Designing a minibinder against a DUF5615 domain-containing protein

Our target was a DUF5615 domain-containing protein from Spirosoma.

Target sequence: MKLTDFAILADENINPILVNTLRDNGFDVAHINDVGLGNTPDYVILSYAYNQNRIVLTLDDDFGTLIFKNKQPFIGIIRLHPGHLIGNIHIPTLQAILATDIDYQLPFLLIAEKRTDRIHIRYRTYTT

Starting binder: QEEFNKTIPNAKVKKKDGKIVIAPVKMHAIYDKKTKKLKVLIVLLADYNAEELTEEEERELIDEAEKIALKEILKEIKKLQ

Predicted starting complex, target first:
């Protein structure tokens, strides 16, 4: 699958600038606040995304326990790192993800790390 | 600009218990001939069982693969000059 095949659920901390960037690139993006799930535990957010056929876009590393230890079902998770970078700082990070030609296998975890002079993308898949 | 796509088929990481895990890593890099800078380096981990490596072990694997790939890319860049 290609990244453009996925609908996206943006976690609460995802800045509207990043959502708009994705929508401008043709993505169907729902923000967690717009669906009434603000301040909701991560396991509820992940369950909602799965039932809506959405991948999760997040700044948080808390989903790791849910998917690896608790084995909660998911479609895909994109984590932008570092999570404390504000505003438009992750626009280059998103652009690097969009420019990367991955044949996505489900489920997947992608971690995009913005460093000073480069962007590292770590892609993982989980097959049963 | 020049683009480089590398696959490092046998990138290695040593786990805390002494076991060695080998996994393929794919990398994409862009070299700007005018500035002579490697502006964007995208590192991709090909399919592997995600439960075998911790996030830190995965990062170490990627860093090793990046080191290997950069040596090869720098050799190719010298041929362009």

All structures and binding effects here were predicted rather than measured, and could be mistaken.

The first variant combined A46D, in the binder's fifth strand, with E51W, in the following loop, and the predicted binding call was no change. Trp51 traded a salt bridge to target Lys71 for aromatic contact with Phe68 and Tyr126, while Asp46 lost alanine's faint touch on target Tyr123. Gains and losses may have cancelled, and the starting design remained our baseline.

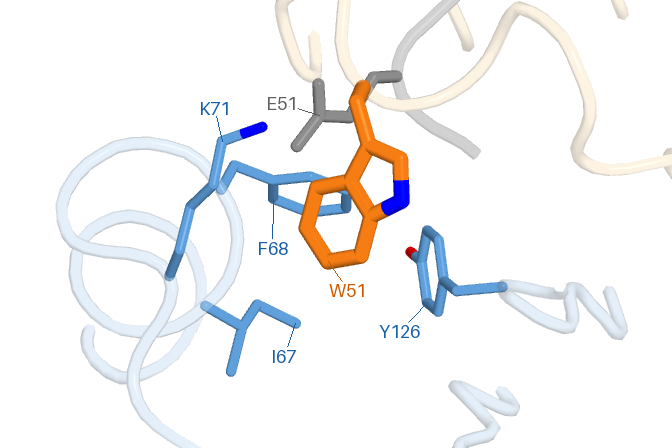
E51W beside target Phe68, Lys71 and Tyr126, with the old side chain gray, the new one orange and target residues blue. Each close-up shows one of several predicted models, with close polar atoms joined by dashes; the description keeps to bonds found in a majority of the models.

Against the baseline, I42V and L45R in the strand, with E66L in the helix, were predicted to leave a poorer binder. Ile42 had rested on target Ala96, Leu45 had grazed Ile121 and Tyr123, and Glu66 had bonded to Arg118 and His120. The variant could not be placed reliably on the target, so we cannot say which swap mattered.

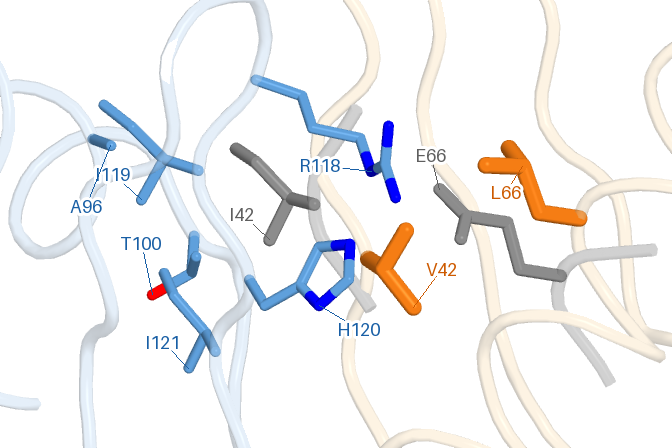
I42V and E66L with target Ala96, Thr100, Arg118 and His120.

With L45Q in the strand and E58D and R59A in the helix, modelled binding was preserved. Gln45 met target Tyr123, and Asp58 kept the salt bridges to target Arg122 and Arg124. Ala59 gave up a bridge to target Glu113 but also removed a positive charge from beside the target's arginines. The binder settled differently, for no net gain.

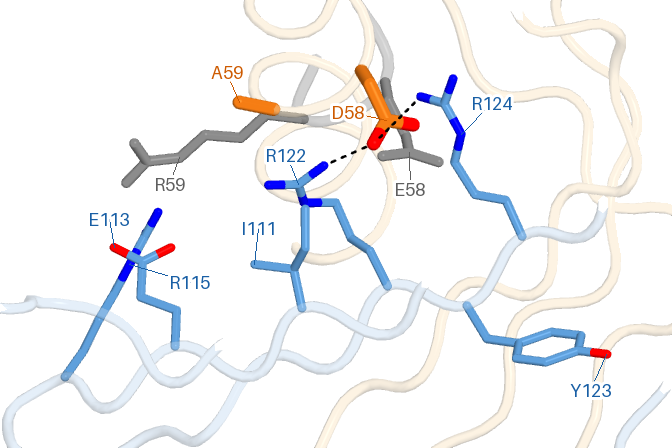
E58D and R59A with target Glu113, Arg115, Arg122 and Arg124.

When L38M was assessed, the binder was predicted to perform like the baseline. At this end of the strand, leucine had made no lasting contact, and methionine only brushed target Asp117 and Arg118. The binder moved, drawing its Leu44 off target Thr100 and Ile102, and the swap was left behind.

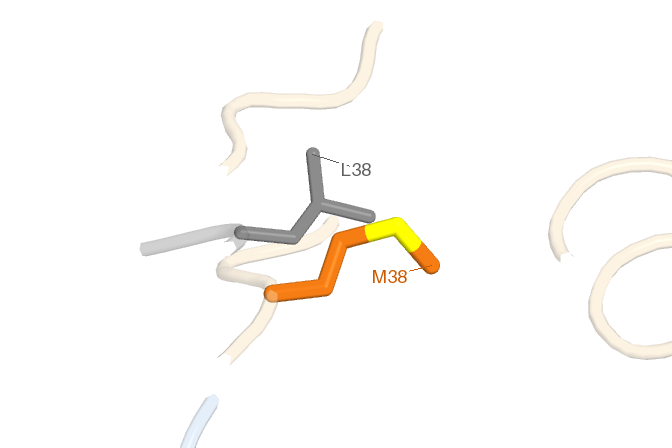
L38M, with no target residue near enough to draw.

Once D47N, Y48Q and D63N were introduced, the computed verdict was a large improvement. At the strand's end, Asp47 had simply leaned on target Thr125, whereas Asn47 formed backbone hydrogen bonds with Tyr123 and Thr125. Binder Leu45 also paired with target Tyr123. In the loop, Gln48 lay against target Tyr123 and Thr125, where tyrosine had made only glancing contact. On the helix, Asn63 replaced a salt bridge to target Arg115 with a hydrogen bond.

Backbone bonds like these join strands into a sheet, so a longer pairing plausibly explained the gain, although no single swap can take the credit. All three entered the baseline.

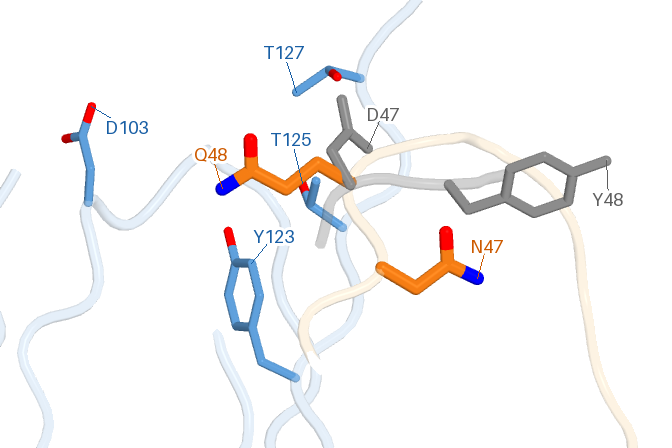
D47N and Y48Q with target Tyr123, Thr125 and Thr127.

In terms of predicted binding, V43T with E58Q was a large step backward. In mid-strand, Thr43 stayed against target His120 but lost valine's backbone bond to Ile119. Gln58 could still hydrogen-bond to target Arg122, but a neutral amide could not keep the salt bridges to Arg122 and Arg124. Frayed pairing, lost charge or both may have been responsible.

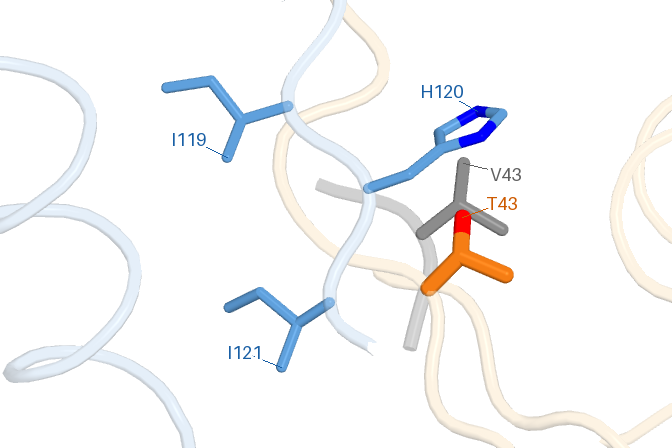
V43T with target Ile119, His120 and Ile121.

The predicted call for E55R, near the start of the helix, was a loss. Glu55 had bridged target Arg79 and Arg122, while arginine turned to target Glu113 instead. Binder Asn47 also lost its backbone bond to target Thr125. The new salt bridge apparently did not repay the charge reversal beside a basic patch.

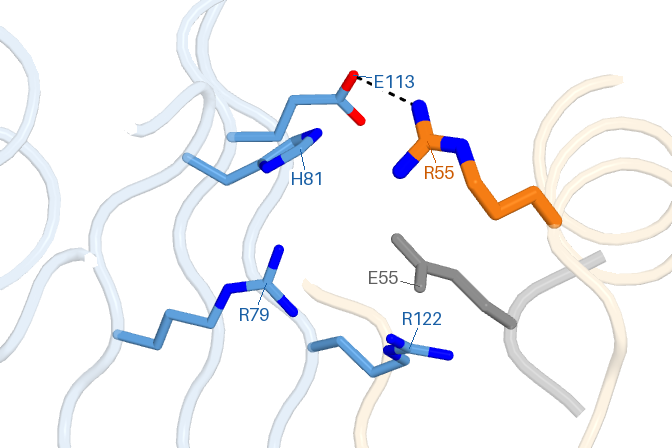
E55R with target Arg79, Glu113 and Arg122.

Together, V40A, E52V and R59K were expected to leave a far poorer binder. In the strand, Ala40 lost valine's contact with target Arg118, and in the loop, Val52 lost glutamate's light touch on target Phe68 and Arg124. Lys59 lay against target Arg122 without bridging to Glu113, so keeping the charge had not kept the interaction. The swaps' separate costs remained unknown.

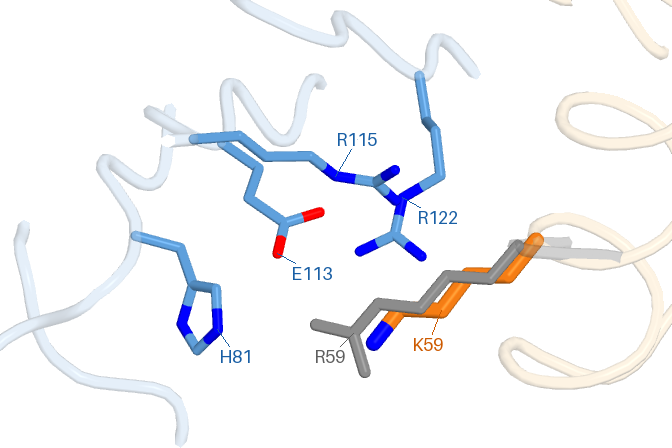
R59K with target Glu113, Arg115 and Arg122.

With E55F, modelled binding was greatly diminished. The ring found hydrophobic company in target Phe68, Leu109 and Ile111, but the bridges to Arg79 and Arg122 disappeared, and the binder's strand lost some of its hold. Taken with E55R, this suggested that negative charge mattered at position 55.

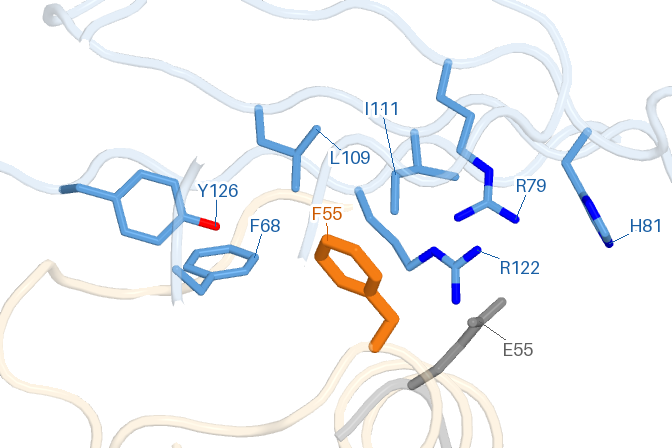
E55F with target Phe68, Arg79, Leu109, Ile111 and Arg122.

When E2I was assessed, the binder was predicted to outperform the baseline. Position 2 sat in the first strand, and neither glutamate nor isoleucine engaged the target consistently, so the contacts offered no explanation. The swap was carried forward.

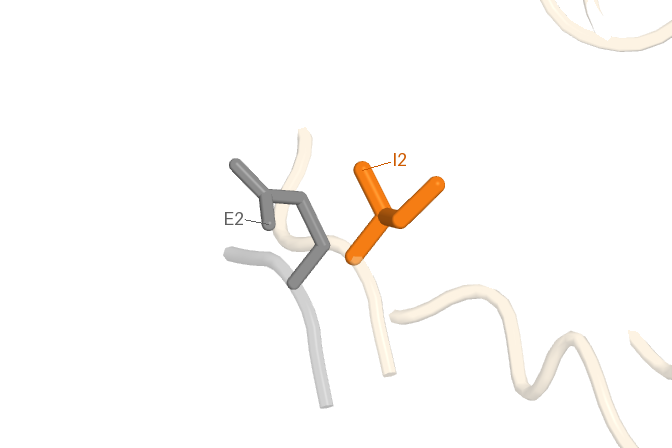
E2I, with no target residue within drawing range.

On introducing V43L and A50W, the computed verdict was improvement. Leu43 kept valine's backbone bonds to target Ile119 and Ile121 and its contact with His120. In the loop, Ala50 had reached only target Arg124, Thr125 and Tyr126. Trp50 extended to Ile67, Phe68, Phe74 and Leu109 as well, a hydrophobic patch well suited to a broad indole ring. That looked the likelier source of the gain, though this variant alone could not separate the swaps. Both joined the baseline.

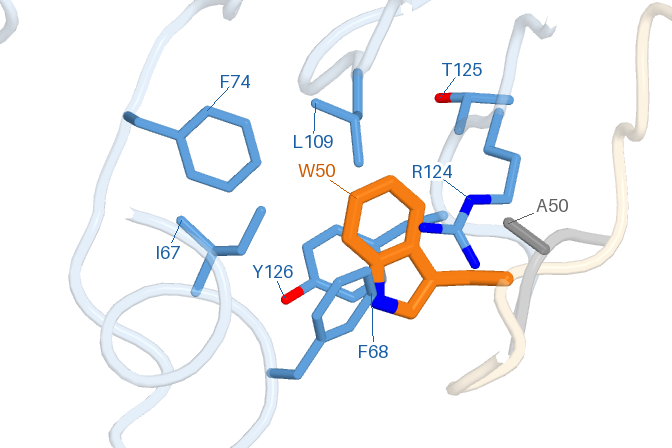
A50W with target Ile67, Phe68, Phe74, Leu109 and Tyr126.

For predicted binding, L41I in the strand with L53I in the loop was a long step backward. Position 53 skimmed target Arg124 either way. Ile41, however, gave up leucine's backbone bond to target Ile119 and met Ala96, while binder Val40 and Ile42 took over the pairing with Ile119. The strand seemed to have slipped out of register, although both swaps merely moved a side-chain branch.

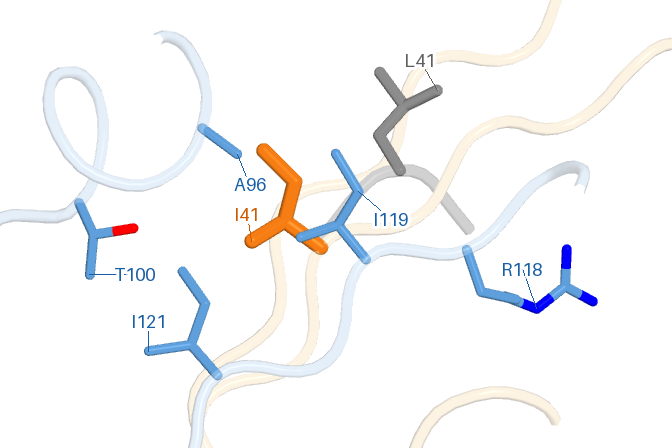
L41I with target Ala96, Arg118 and Ile119.

The modelled call for the helix swaps I62Q and N63Y was a loss. Gln62 covered target His120 and Arg122 as isoleucine had, though with a more polar surface. Tyr63 dropped the hydrogen bond to target Arg115 and found no replacement, and binder Glu66 lost its bond to target His120. Those missing bonds may have contributed.

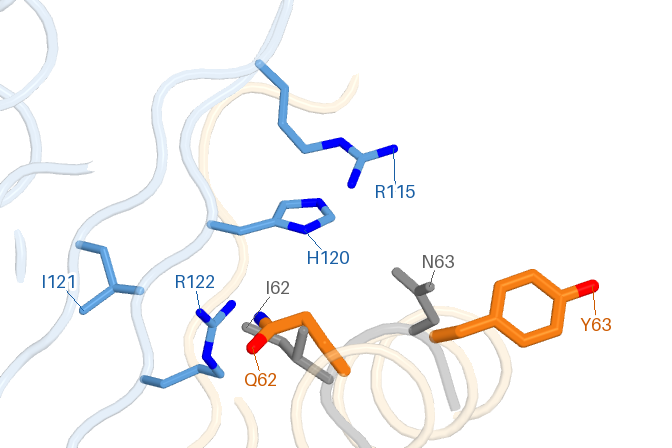
I62Q and N63Y with target Arg115, His120 and Arg122.

Against the baseline, W50A was predicted to leave a poorer binder. Alanine could not reach the hydrophobic patch and only grazed target Arg124, Thr125 and Tyr126. Because binder Leu43 stayed in place, this reversal isolated the tryptophan and supported a contribution of its own.

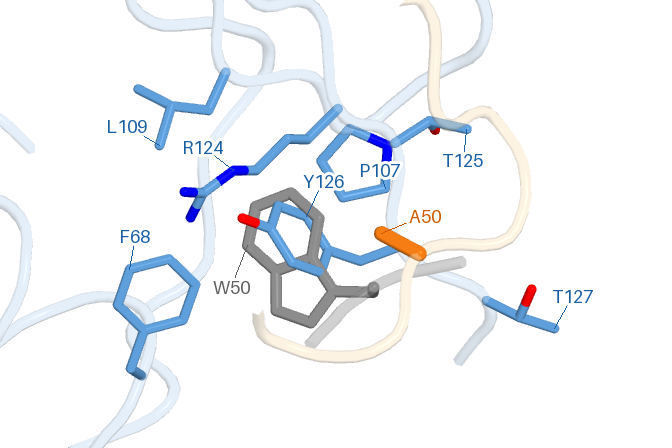
W50A with target Phe68, Leu109, Arg124 and Tyr126.

With L41I, L43V and L61I, computed binding was sharply diminished. Helix position 61 had no lasting target contact before or after. Ile41 again moved to target Ala96, and Val43 lay against target Thr100 and Ile121, without leucine's backbone bonds or His120 contact. Valine had paired normally here in earlier baselines, which cast suspicion on Ile41 for the apparent slip.

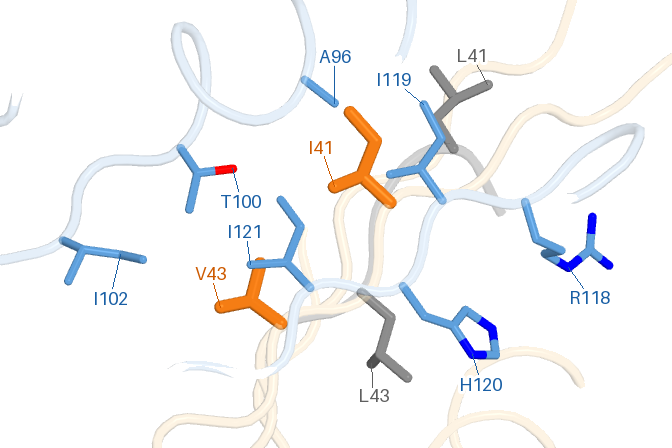
L43V and L41I with target Ala96, Thr100, Ile119 and Ile121.

When L43V, Q48Y and W50A were assessed, the binder was predicted to fall far short of the baseline. This time Val43 kept the strand pairing. Tyr48 exchanged a backbone hydrogen bond to target Thr127 for contacts with Arg124, Ala50 vacated the hydrophobic patch, and binder Asn47 came unpaired from target Thr125. The drop exceeded that for W50A alone, suggesting an added cost from one or both companions.

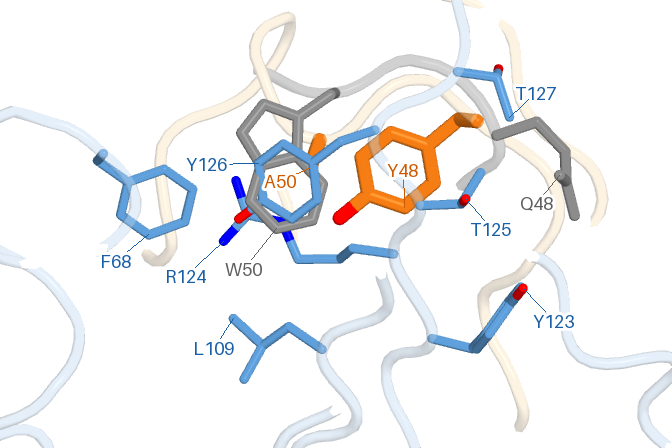
W50A and Q48Y with target Phe68, Arg124, Tyr126 and Thr127.

Once K39Y, L44E and E55D were introduced, the predicted verdict was severe impairment. Tyr39 lost only lysine's slight contact with target Asp117, and Asp55 kept the bridges to target Arg79 and Arg122. In the strand, Leu44 had nestled among target Thr100, Ile102 and Ile121, but Glu44 met Tyr123 instead as the binder repositioned. Putting a charge against that largely nonpolar surface was the likeliest problem, though it was not tested alone.

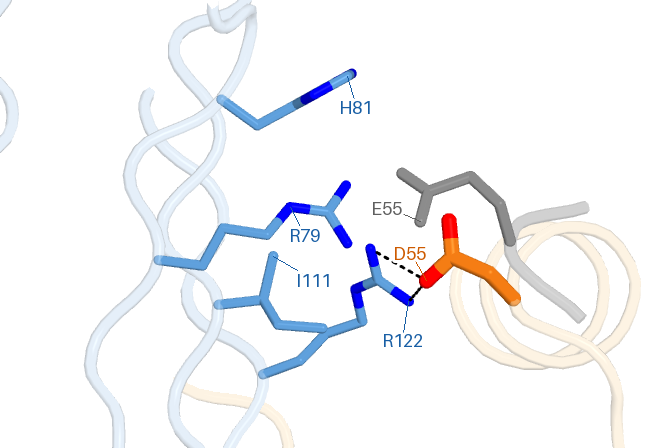
E55D with target Arg79, His81 and Arg122.

In terms of modelled binding, L41I with W50A was a large step backward. Of tryptophan's partners, Ala50 retained only target Arg124. Ile41 kept its backbone bond to target Ile119 here, yet the result was worse than for W50A alone. Isoleucine therefore seemed to carry a cost that a slipped register could not fully explain.

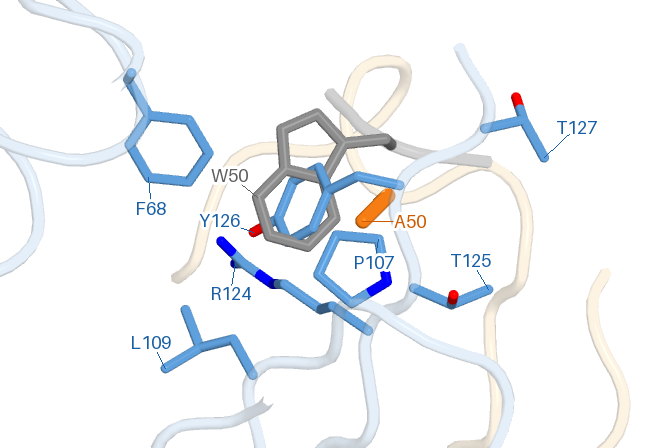
W50A with target Phe68, Leu109, Arg124 and Thr125.

The best design overall carried E2I, V43L, D47N, Y48Q, A50W and D63N. It was predicted to bind far better than the starting design, with a confidently modelled interface.

Final binder: QIEFNKTIPNAKVKKKDGKIVIAPVKMHAIYDKKTKKLKVLILLLANQNWEELTEEEERELINEAEKIALKEILKEIKKLQ

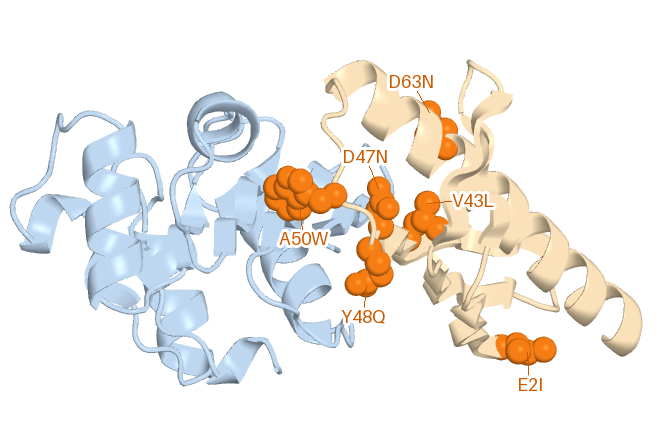
The whole final complex, with the target pale blue, the binder pale orange and side chains that differ from the start as orange spheres.

So what did this target want? First, the predictions favored a binder strand paired in register along target Ile119, Ile121, Tyr123 and Thr125, through the backbones of Leu41, Leu43, Leu45 and the neutral Asn47. They also favored hydrophobic side chains at binder positions 42 and 44, facing target Ala96, Thr100, Ile102 and Ile121, and a large aromatic at position 50, where tryptophan reached the patch around target Phe68, Phe74 and Leu109.

Along the helix, the favored design answered the target's arginines with acids: Glu55 for Arg79 and Arg122, Glu58 for Arg122 and Arg124, and Glu66 for Arg118. The evidence was clearest at position 55. Binder Arg59 and Asn63 supplied polar partners for target Glu113 and Arg115, while binder Ile2 helped for reasons the contacts did not reveal.

The predictions argued against a basic or aromatic residue at binder position 55, alanine at 50 and isoleucine at 41. More tentatively, since these swaps came in company, they argued against charging position 44 or removing the acids at 58 and 66.